Student: A tyrosine on one of the target's strands lies against the starting binder, which touches its side chain and hydrogen-bonds to its backbone. The target is a DUF5648 domain-containing protein, possibly just one domain of it, and the partner is a 63-residue minibinder.

Target sequence: MRFFTVLATLCAAVSAVPTEAEVQAKLVTELWRAYSGRAQDHFYTTNYHEYNNAVTNLGYAAEGVAARIYSRQVAGTVPLYRTWSPGATDHFYTTSAAERDNAVRNLGYQDEGITGYVFPSDSKPKTVPFHRAYSPTQRDHFYTISATEMENAVRKLGYTYEGVAAYVFEP

Starting binder: QKDPNFNEADEKELERMKQEYEDQIAEAKGKGGSRREKDKIFIATLKRINALKARAAKRKAAQ

This is the structural model for those sequences.
């Protein structure tokens, strides 16, 4: 009984240190979405200052939080690469280094680094598909967790569905 | 907005696909189906819509 009490007190002192799950939860951040009708471009960033600049100064309309993703790599995640084509006025996001390299080498995109860290498969509880579509007419990549938005894009807005880009958390 | 390449038969096929999707989702829910199962149904439906749009575009280009 006294040994059990001492062990409980020691566990309480040790439990003041955050768990791995608590640390990882603090690494989850908003992925903001904005859209420019002039550029016909969907833009995604975890950097709120970059987002605010796009909305305030670059002619983008704020479209809110598209998902929540990791700001740093955690076990089981991979980079979500961002690229930009000034010729197409298009932001393109992929977890595939091969797709990123092809876009940069052959398709007129510039490498803009890593937007955040995401799951490449349905391996993490409470993650959902982040669907990708592309419109050749608008030259725009569009991403959403919303089945309703993606169905509308594909059925009515000239987008071709390109599959699941990543698995992400809901806002 | 309707796809500019669709004829009436394409529009009817699209409406049938939407109804089939809704029926498949309802059946999965009735069986206690997982989110993964519902995601597979949704993804498959979008791929079918891709194919319909490609056929319609090919038909239009041949006119």
């Amino acid at each position: 009984m006294r040994f059990f009490t001492v062990l409980a007190t020691l566990c309480a002192a040790v439990s003041a240190v955050p768990t791995e799950a608590e640390v990882q939860a603090k690494l989850v951040t908003e992925l903001w979405r904005a859209y420019s009708g002039r550029a016909q471009d969907h833009f995604y960033t975890t950097n709120y200052h970059e987002y605010n600049n796009a909305v305030t100064n670059l002619g983008y309309a704020a479209e809110g939080v598209a998902a929540r993703i990791y700001s740093r790599q955690v076990a089981g995640t991979v980079p979500l690469y961002r690229t930009w084509s000034p010729g197409a006025t298009d932001h393109f996001y992929t977890t595939s280094a091969a797709e990123r390299d092809n876009a940069v080498r052959n398709l007129g995109y510039q490498d803009e680094g890593i937007t955040g860290y995401v799951f490449p498969s349905d391996s993490k509880p409470k993650t959902v598909p982040f669907h990708r579509a592309y419109s050749p007419t608008q030259r725009d990549h569009f991403y959403t967790i919303s089945a309703t938005e993606m169905e509308n894009a594909v059925r009515k807005l000239g987008y071709t569905y390109e599959g699941v880009a990543a698995y992400v958390f809901e806002p | 907005q309707k796809d500019p390449n669709f004829n009436e038969a394409d529009e009817k096929e699209l409406e049938r696909m939407k109804q089939e999707y809704e029926d498949q989702i309802a059946e999965a829910k009735g069986k206690g189906g997982s989110r993964r199962e519902k995601d597979k149904i949704f993804i498959a439906t979008l791929k079918r819509i891709n194919a319909l749009k490609a056929r319609a575009a090919k038909r239009k280009a041949a006119q």

How does the rest fit together?

Tutor: That tyrosine is Y161. The binder's second helix runs past it, from the target's loop residue D122 to helical V154, while the first helix approaches target R155. All structures and outcomes here are computed, and no affinity is measured.

Student: The first trial is K18H. The binder's K18, in the first helix, sits near the similarly charged target R155. What happens?

Tutor: Predicted affinity increases. H18 rests against R155 and hydrogen-bonds to it and to target E151. A mostly neutral ring probably relieves the repulsion while offering polar contacts. H18 is carried forward.

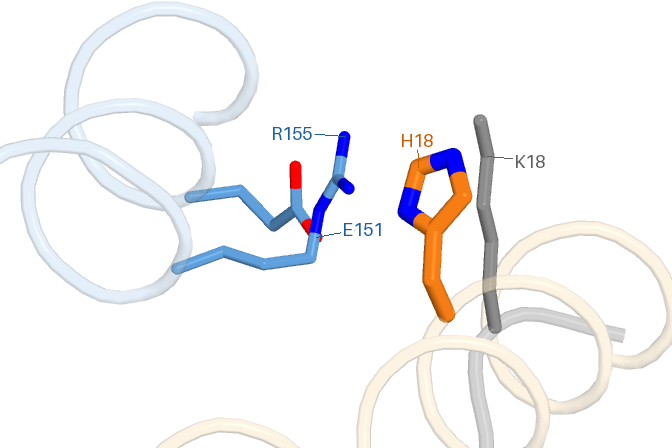
K18H beside target E151 and R155, with the old side chain gray, the new one orange and target residues blue. Only one of the repeated predictions is pictured each time, with dashes for its possible hydrogen bonds; the text goes by what most predictions agree on, which may be fewer bonds.

Student: What about F42Y with I43V, in the binder's second helix? F42 lies against target H131, A147, M150 and E151, and I43 against Y161.

Tutor: The pair is strongly disfavored by the calculation, which finds no reliable binding arrangement. Burying a hydroxyl or shortening a hydrophobic side chain could each be costly, but their effects can't be separated.

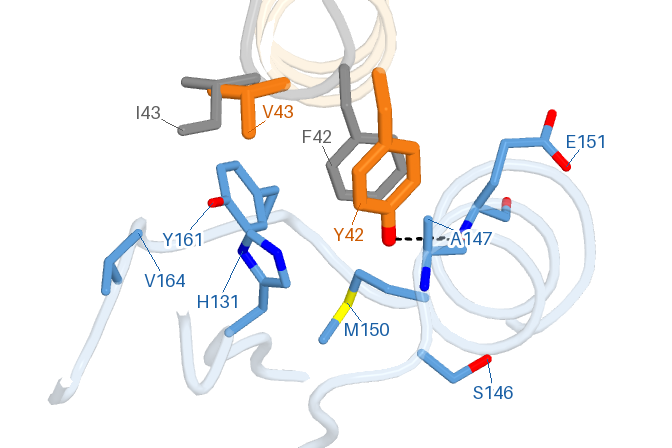
F42Y and I43V near target H131, A147, M150, E151 and Y161.

Student: Suppose I43A comes with E15L. Binder I43 contacts target Y161, whereas E15 only grazes R155.

Tutor: That underperforms the best design so far in silico. Neither new residue keeps a consistent hold on the target. Alanine may be too short to reach Y161, though E15L could share the blame.

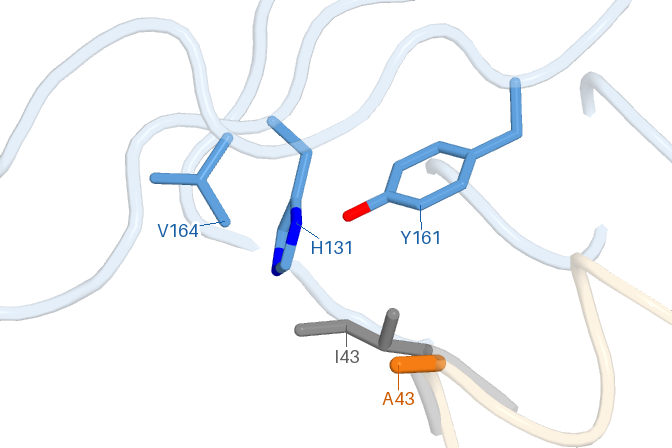
I43A with target H131, Y161 and V164.

Student: Binder R35, in the second helix, leans on target V128 and forms a salt bridge with E170. How does R35M fare?

Tutor: Predicted affinity decreases. Methionine makes no lasting contact with the target. It is long and flexible like arginine, but has no charge to pair with E170, which may explain the loss.

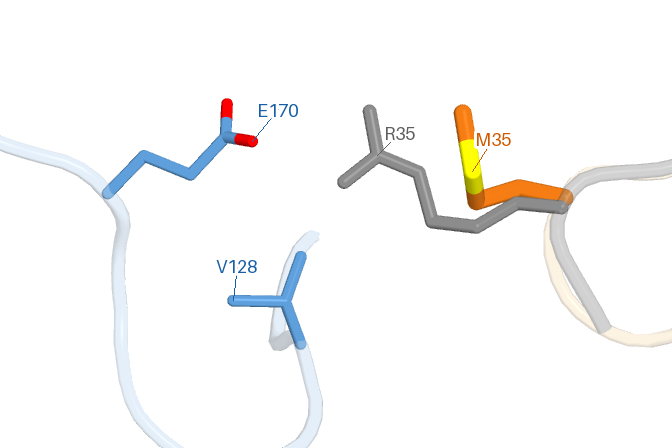
R35M near target V128 and E170.

Student: And K12A? That lysine in the binder's first helix has no regular partner on the target.

Tutor: The calculation rates it about level with the best design so far. Alanine also stays clear of the target, and the contacts that shift elsewhere have little net effect. K12 stays for now.

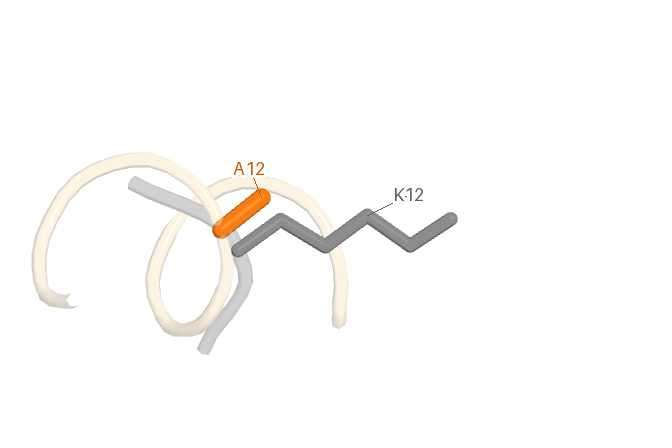
K12A, with no target residue close enough to be drawn.

Student: Take I49R with K53R, farther along the second helix. Both original residues touch target V154, and K53 hydrogen-bonds to the backbones of V154 and Y159.

Tutor: Predicted affinity decreases sharply. R49 contacts V154 and R155 and bonds to the V154 backbone, while R53 switches to T160. Binder I43 also loses Y161. The new bonds apparently don't make up for the old fit, and R49 brings positive charge near R155, but neither mutation is tested alone.

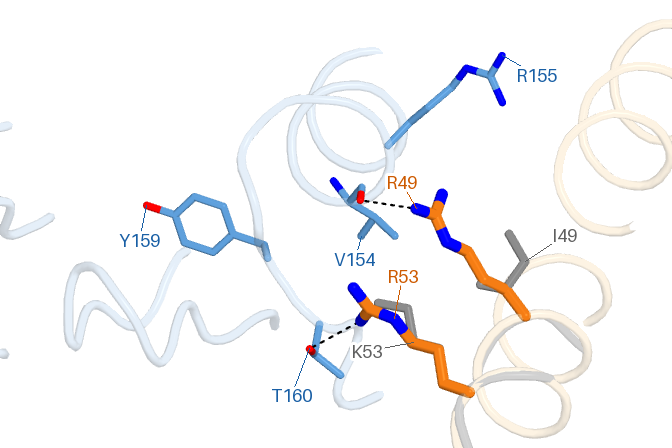
I49R and K53R near target V154, R155, Y159 and T160, with the old binder overlaid on the new pose.

Student: What does F42V do by itself? The binder's phenylalanine spans target H131, A147, M150 and E151.

Tutor: It is favored by the calculation. Valine touches only A147, and binder L46 now reaches M150. Perhaps the rigid ring fits awkwardly here, and removing it lets the helix settle. The best design so far now carries H18 and V42.

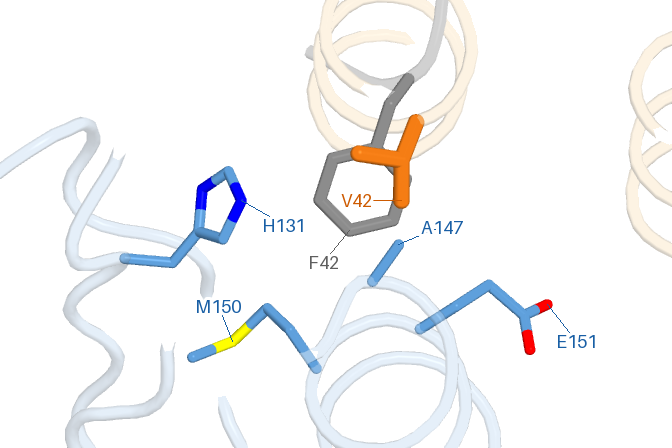
F42V beside target H131, A147, M150 and E151.

Student: One helical turn along, binder L46 nestles among target M150, E151, V154 and Y161. What about L46I?

Tutor: It underperforms badly in silico. Isoleucine touches the same residues, so its partners don't explain the drop. It branches closer to the backbone, which may disturb the seating of the helix. Elsewhere, binder H18 loses its bond to E151, and D39 leaves target P129.

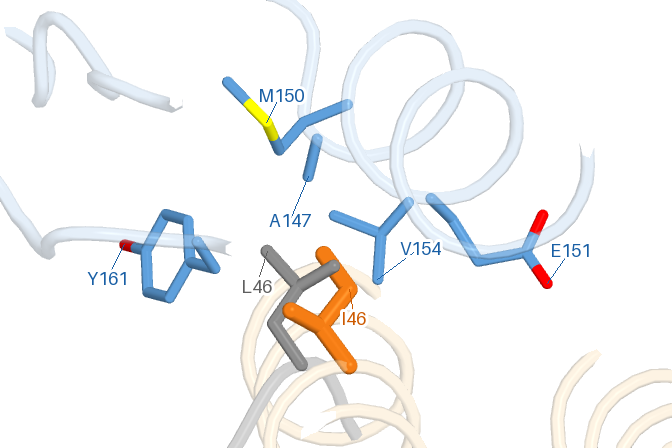
L46I among target M150, E151, V154 and Y161.

Student: Back in the binder's first helix, Y21 rests on target E151. How does Y21N compare?

Tutor: The calculation disfavors it. Asparagine hardly reaches E151. The larger tyrosine probably supplies a surface for the glutamate's side chain to lie against.

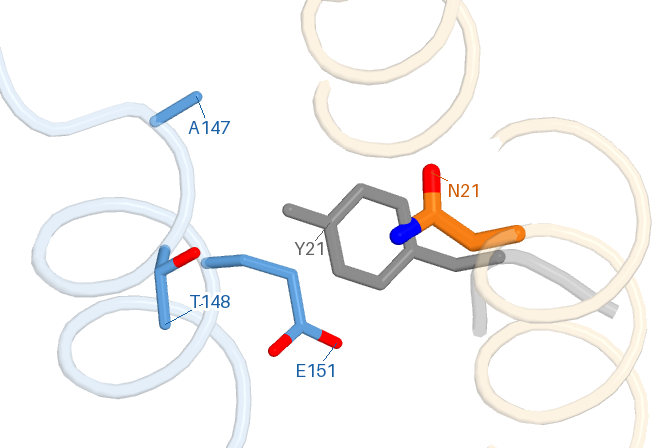
Y21N near target A147, T148 and E151.

Student: Consider H18N with I43Y. Binder H18 hydrogen-bonds to target E151 and R155, and I43 sits against H131 and Y161.

Tutor: Predicted affinity decreases steeply. No dependable pose emerges, so any reason is tentative. Asparagine may fail to bridge the histidine's partners, or tyrosine may crowd the target's rings.

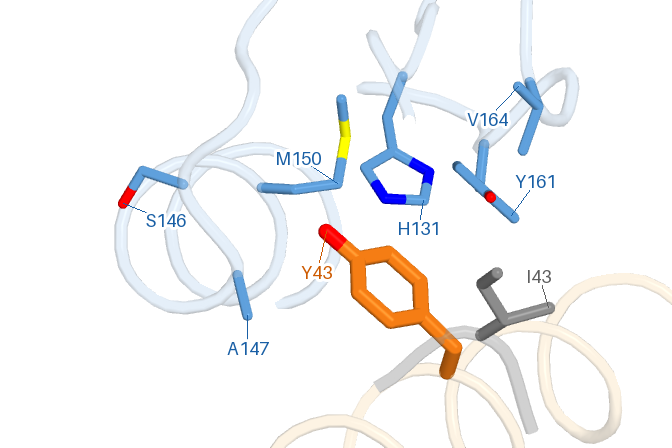
I43Y near target H131, Y161 and V164.

Student: And H18D with R36Q? H18 has those same bonds, and binder R36 forms a salt bridge with target D122.

Tutor: This pair is heavily disfavored by the calculation, and its placement is uncertain. Aspartate might suit R155 but could repel E151, while glutamine gives up the charge that complements D122. Either or both could be responsible.

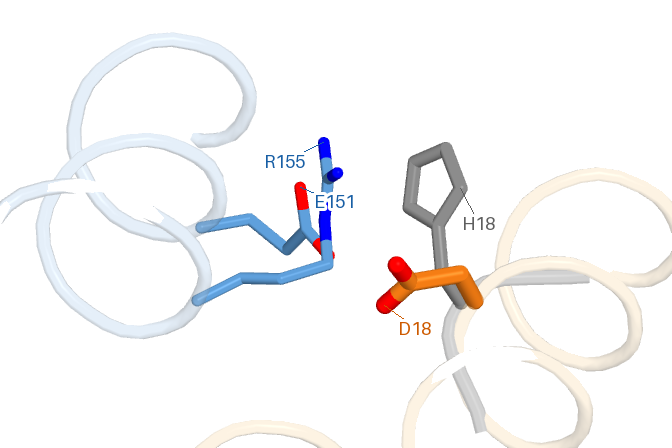
H18D beside target E151 and R155, with the variant overlaid on the earlier design's pose.

Student: What about R35F? In the best design so far, R35 touches target V128, bonds to the I145 backbone and pairs with E170.

Tutor: It underperforms in silico. Phenylalanine finds no stable partner, and binder R36 trades its D122 salt bridge for backbone hydrogen bonds. Together with R35M, this suggests that hydrophobic bulk can't replace arginine's charged, hydrogen-bonding tip.

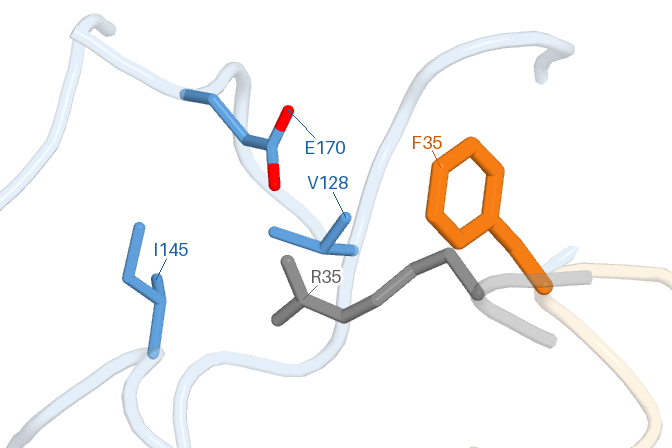
R35F near target V128, I145 and E170.

Student: Binder N50, in the second helix, lies against target Y161 and hydrogen-bonds to its backbone. What follows from N50T?

Tutor: A decrease in predicted affinity. Threonine only brushes V154, T160 and Y161, and the hydrogen bond disappears. Its hydroxyl probably sits too close to the binder's helix to stand in for the amide.

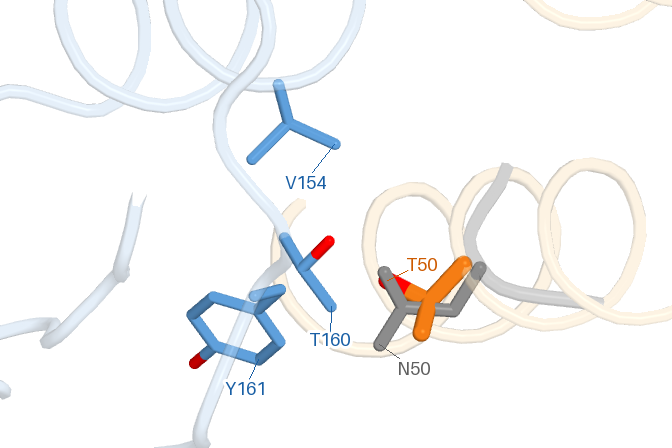
N50T with target V154, T160 and Y161.

Student: Suppose N50Q comes with K53Y. N50 bonds to the target backbone at Y161, and K53 at V154 and Y159.

Tutor: The combination underperforms by a wide margin in silico. Q50 keeps the Y161 backbone bond but rests on T160, and Y53 bonds to the R155 backbone instead of the lysine's partners. The longer amide may fit poorly, or the lysine's bonds may be missed. This trial can't tell which.

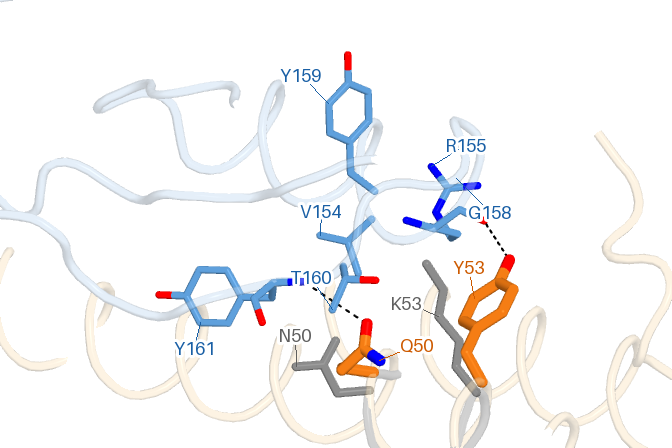
N50Q and K53Y near target V154, R155, Y159, T160 and Y161.

Student: How about L46F, replacing the binder leucine that meets target M150, E151, V154 and Y161?

Tutor: Predicted affinity decreases greatly, and the binder has no convincing pose. The ring may be too large. Since isoleucine also fares poorly, this spot seems to select for shape as well as hydrophobicity.

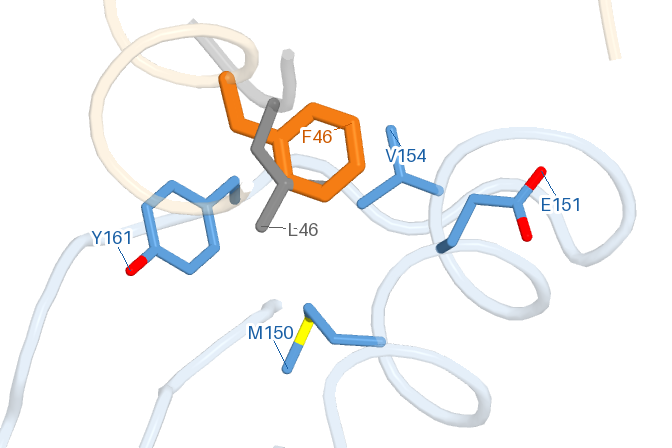
L46F among target M150, E151, V154 and Y161.

Student: What if N50W replaces the binder asparagine that touches and bonds to target Y161?

Tutor: The calculation strongly disfavors it and cannot place the binder with confidence. A bulky indole probably can't fit where the small amide approaches the target's strand.

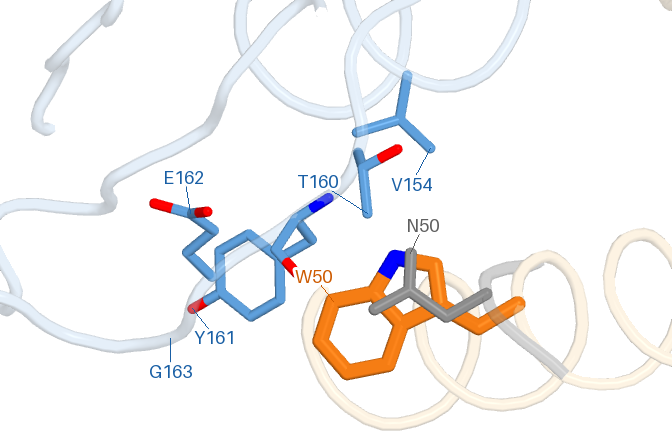
N50W near target V154, T160 and Y161.

Student: And N50K, in place of that same contact with Y161 and its backbone?

Tutor: It underperforms severely in silico. Lysine merely skims T160 and Y161, with no backbone bond. Although it can donate hydrogen bonds, its length and charge seem ill suited here. The substitutions at this position all fit a preference for a short amide.

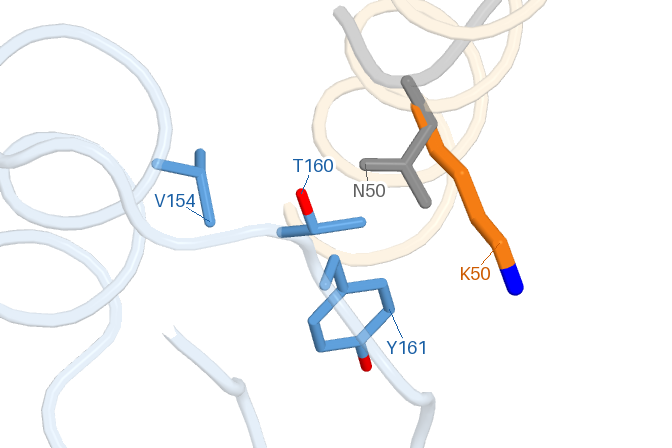
N50K beside target V154, T160 and Y161.

Student: What about K12A with V42L? Binder K12 has no consistent target contact, and V42 touches A147.

Tutor: The pair outperforms the best design so far in silico, and both mutations are kept. A12 remains off the interface, while L42 reaches H131 and E151 as well as A147. K12A alone made little difference in an earlier design, so leucine is the likelier cause. It may fill the space better than valine without the bulk of phenylalanine's ring.

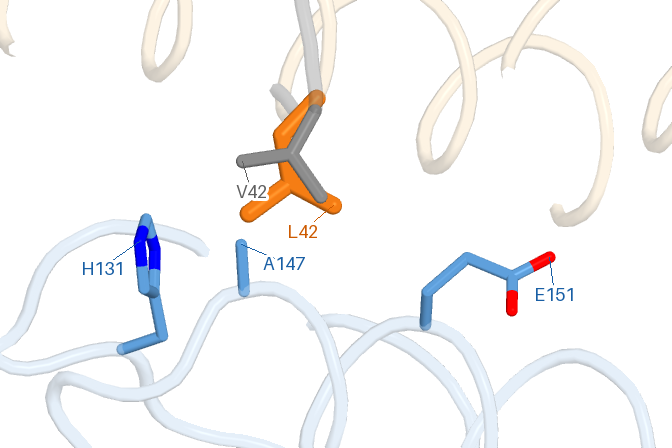
V42L with target H131, A147 and E151.

Student: Which design is best overall?

Tutor: That one, which differs from the start by K12A, K18H and F42L. The calculation favors it greatly over the starting binder and is confident in its interface.

Final binder: QKDPNFNEADEAELERMHQEYEDQIAEAKGKGGSRREKDKILIATLKRINALKARAAKRKAAQ

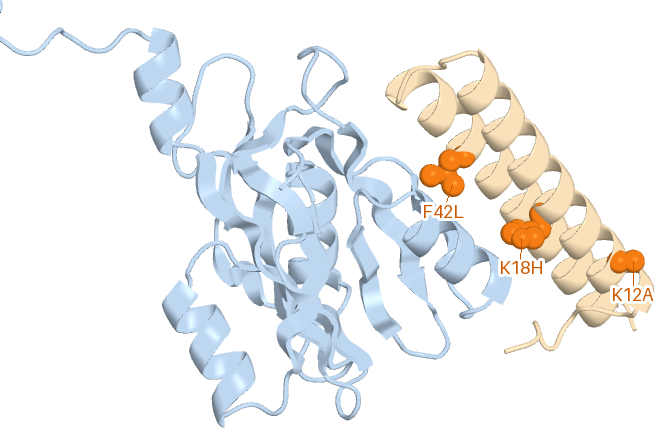
The final complex, with the target pale blue, the binder pale orange and side chains that differ from the start as orange spheres.

Student: So what does this target want from a binder?

Tutor: The predictions favor an aliphatic core on the binder's second helix: leucine at 42 against target H131, A147 and E151, and leucine at 46 against V154 and Y161. I43 and I49 flank that core, though they are changed only alongside other residues.

Around it, they favor well-placed polar groups. Binder N50 bonds to the target's Y161 backbone, H18 bridges E151 and R155, R35 pairs with E170, and Y21 covers E151. R36 at target D122 and K53 at the V154 and Y159 backbones also look worth keeping, again on evidence from paired mutations.

The predictions argue against aromatic rings at binder positions 42, 46 and 50, isoleucine at 46, threonine or lysine at 50, a hydrophobic replacement for R35, asparagine at 21, and a lysine at 18 beside the target's R155.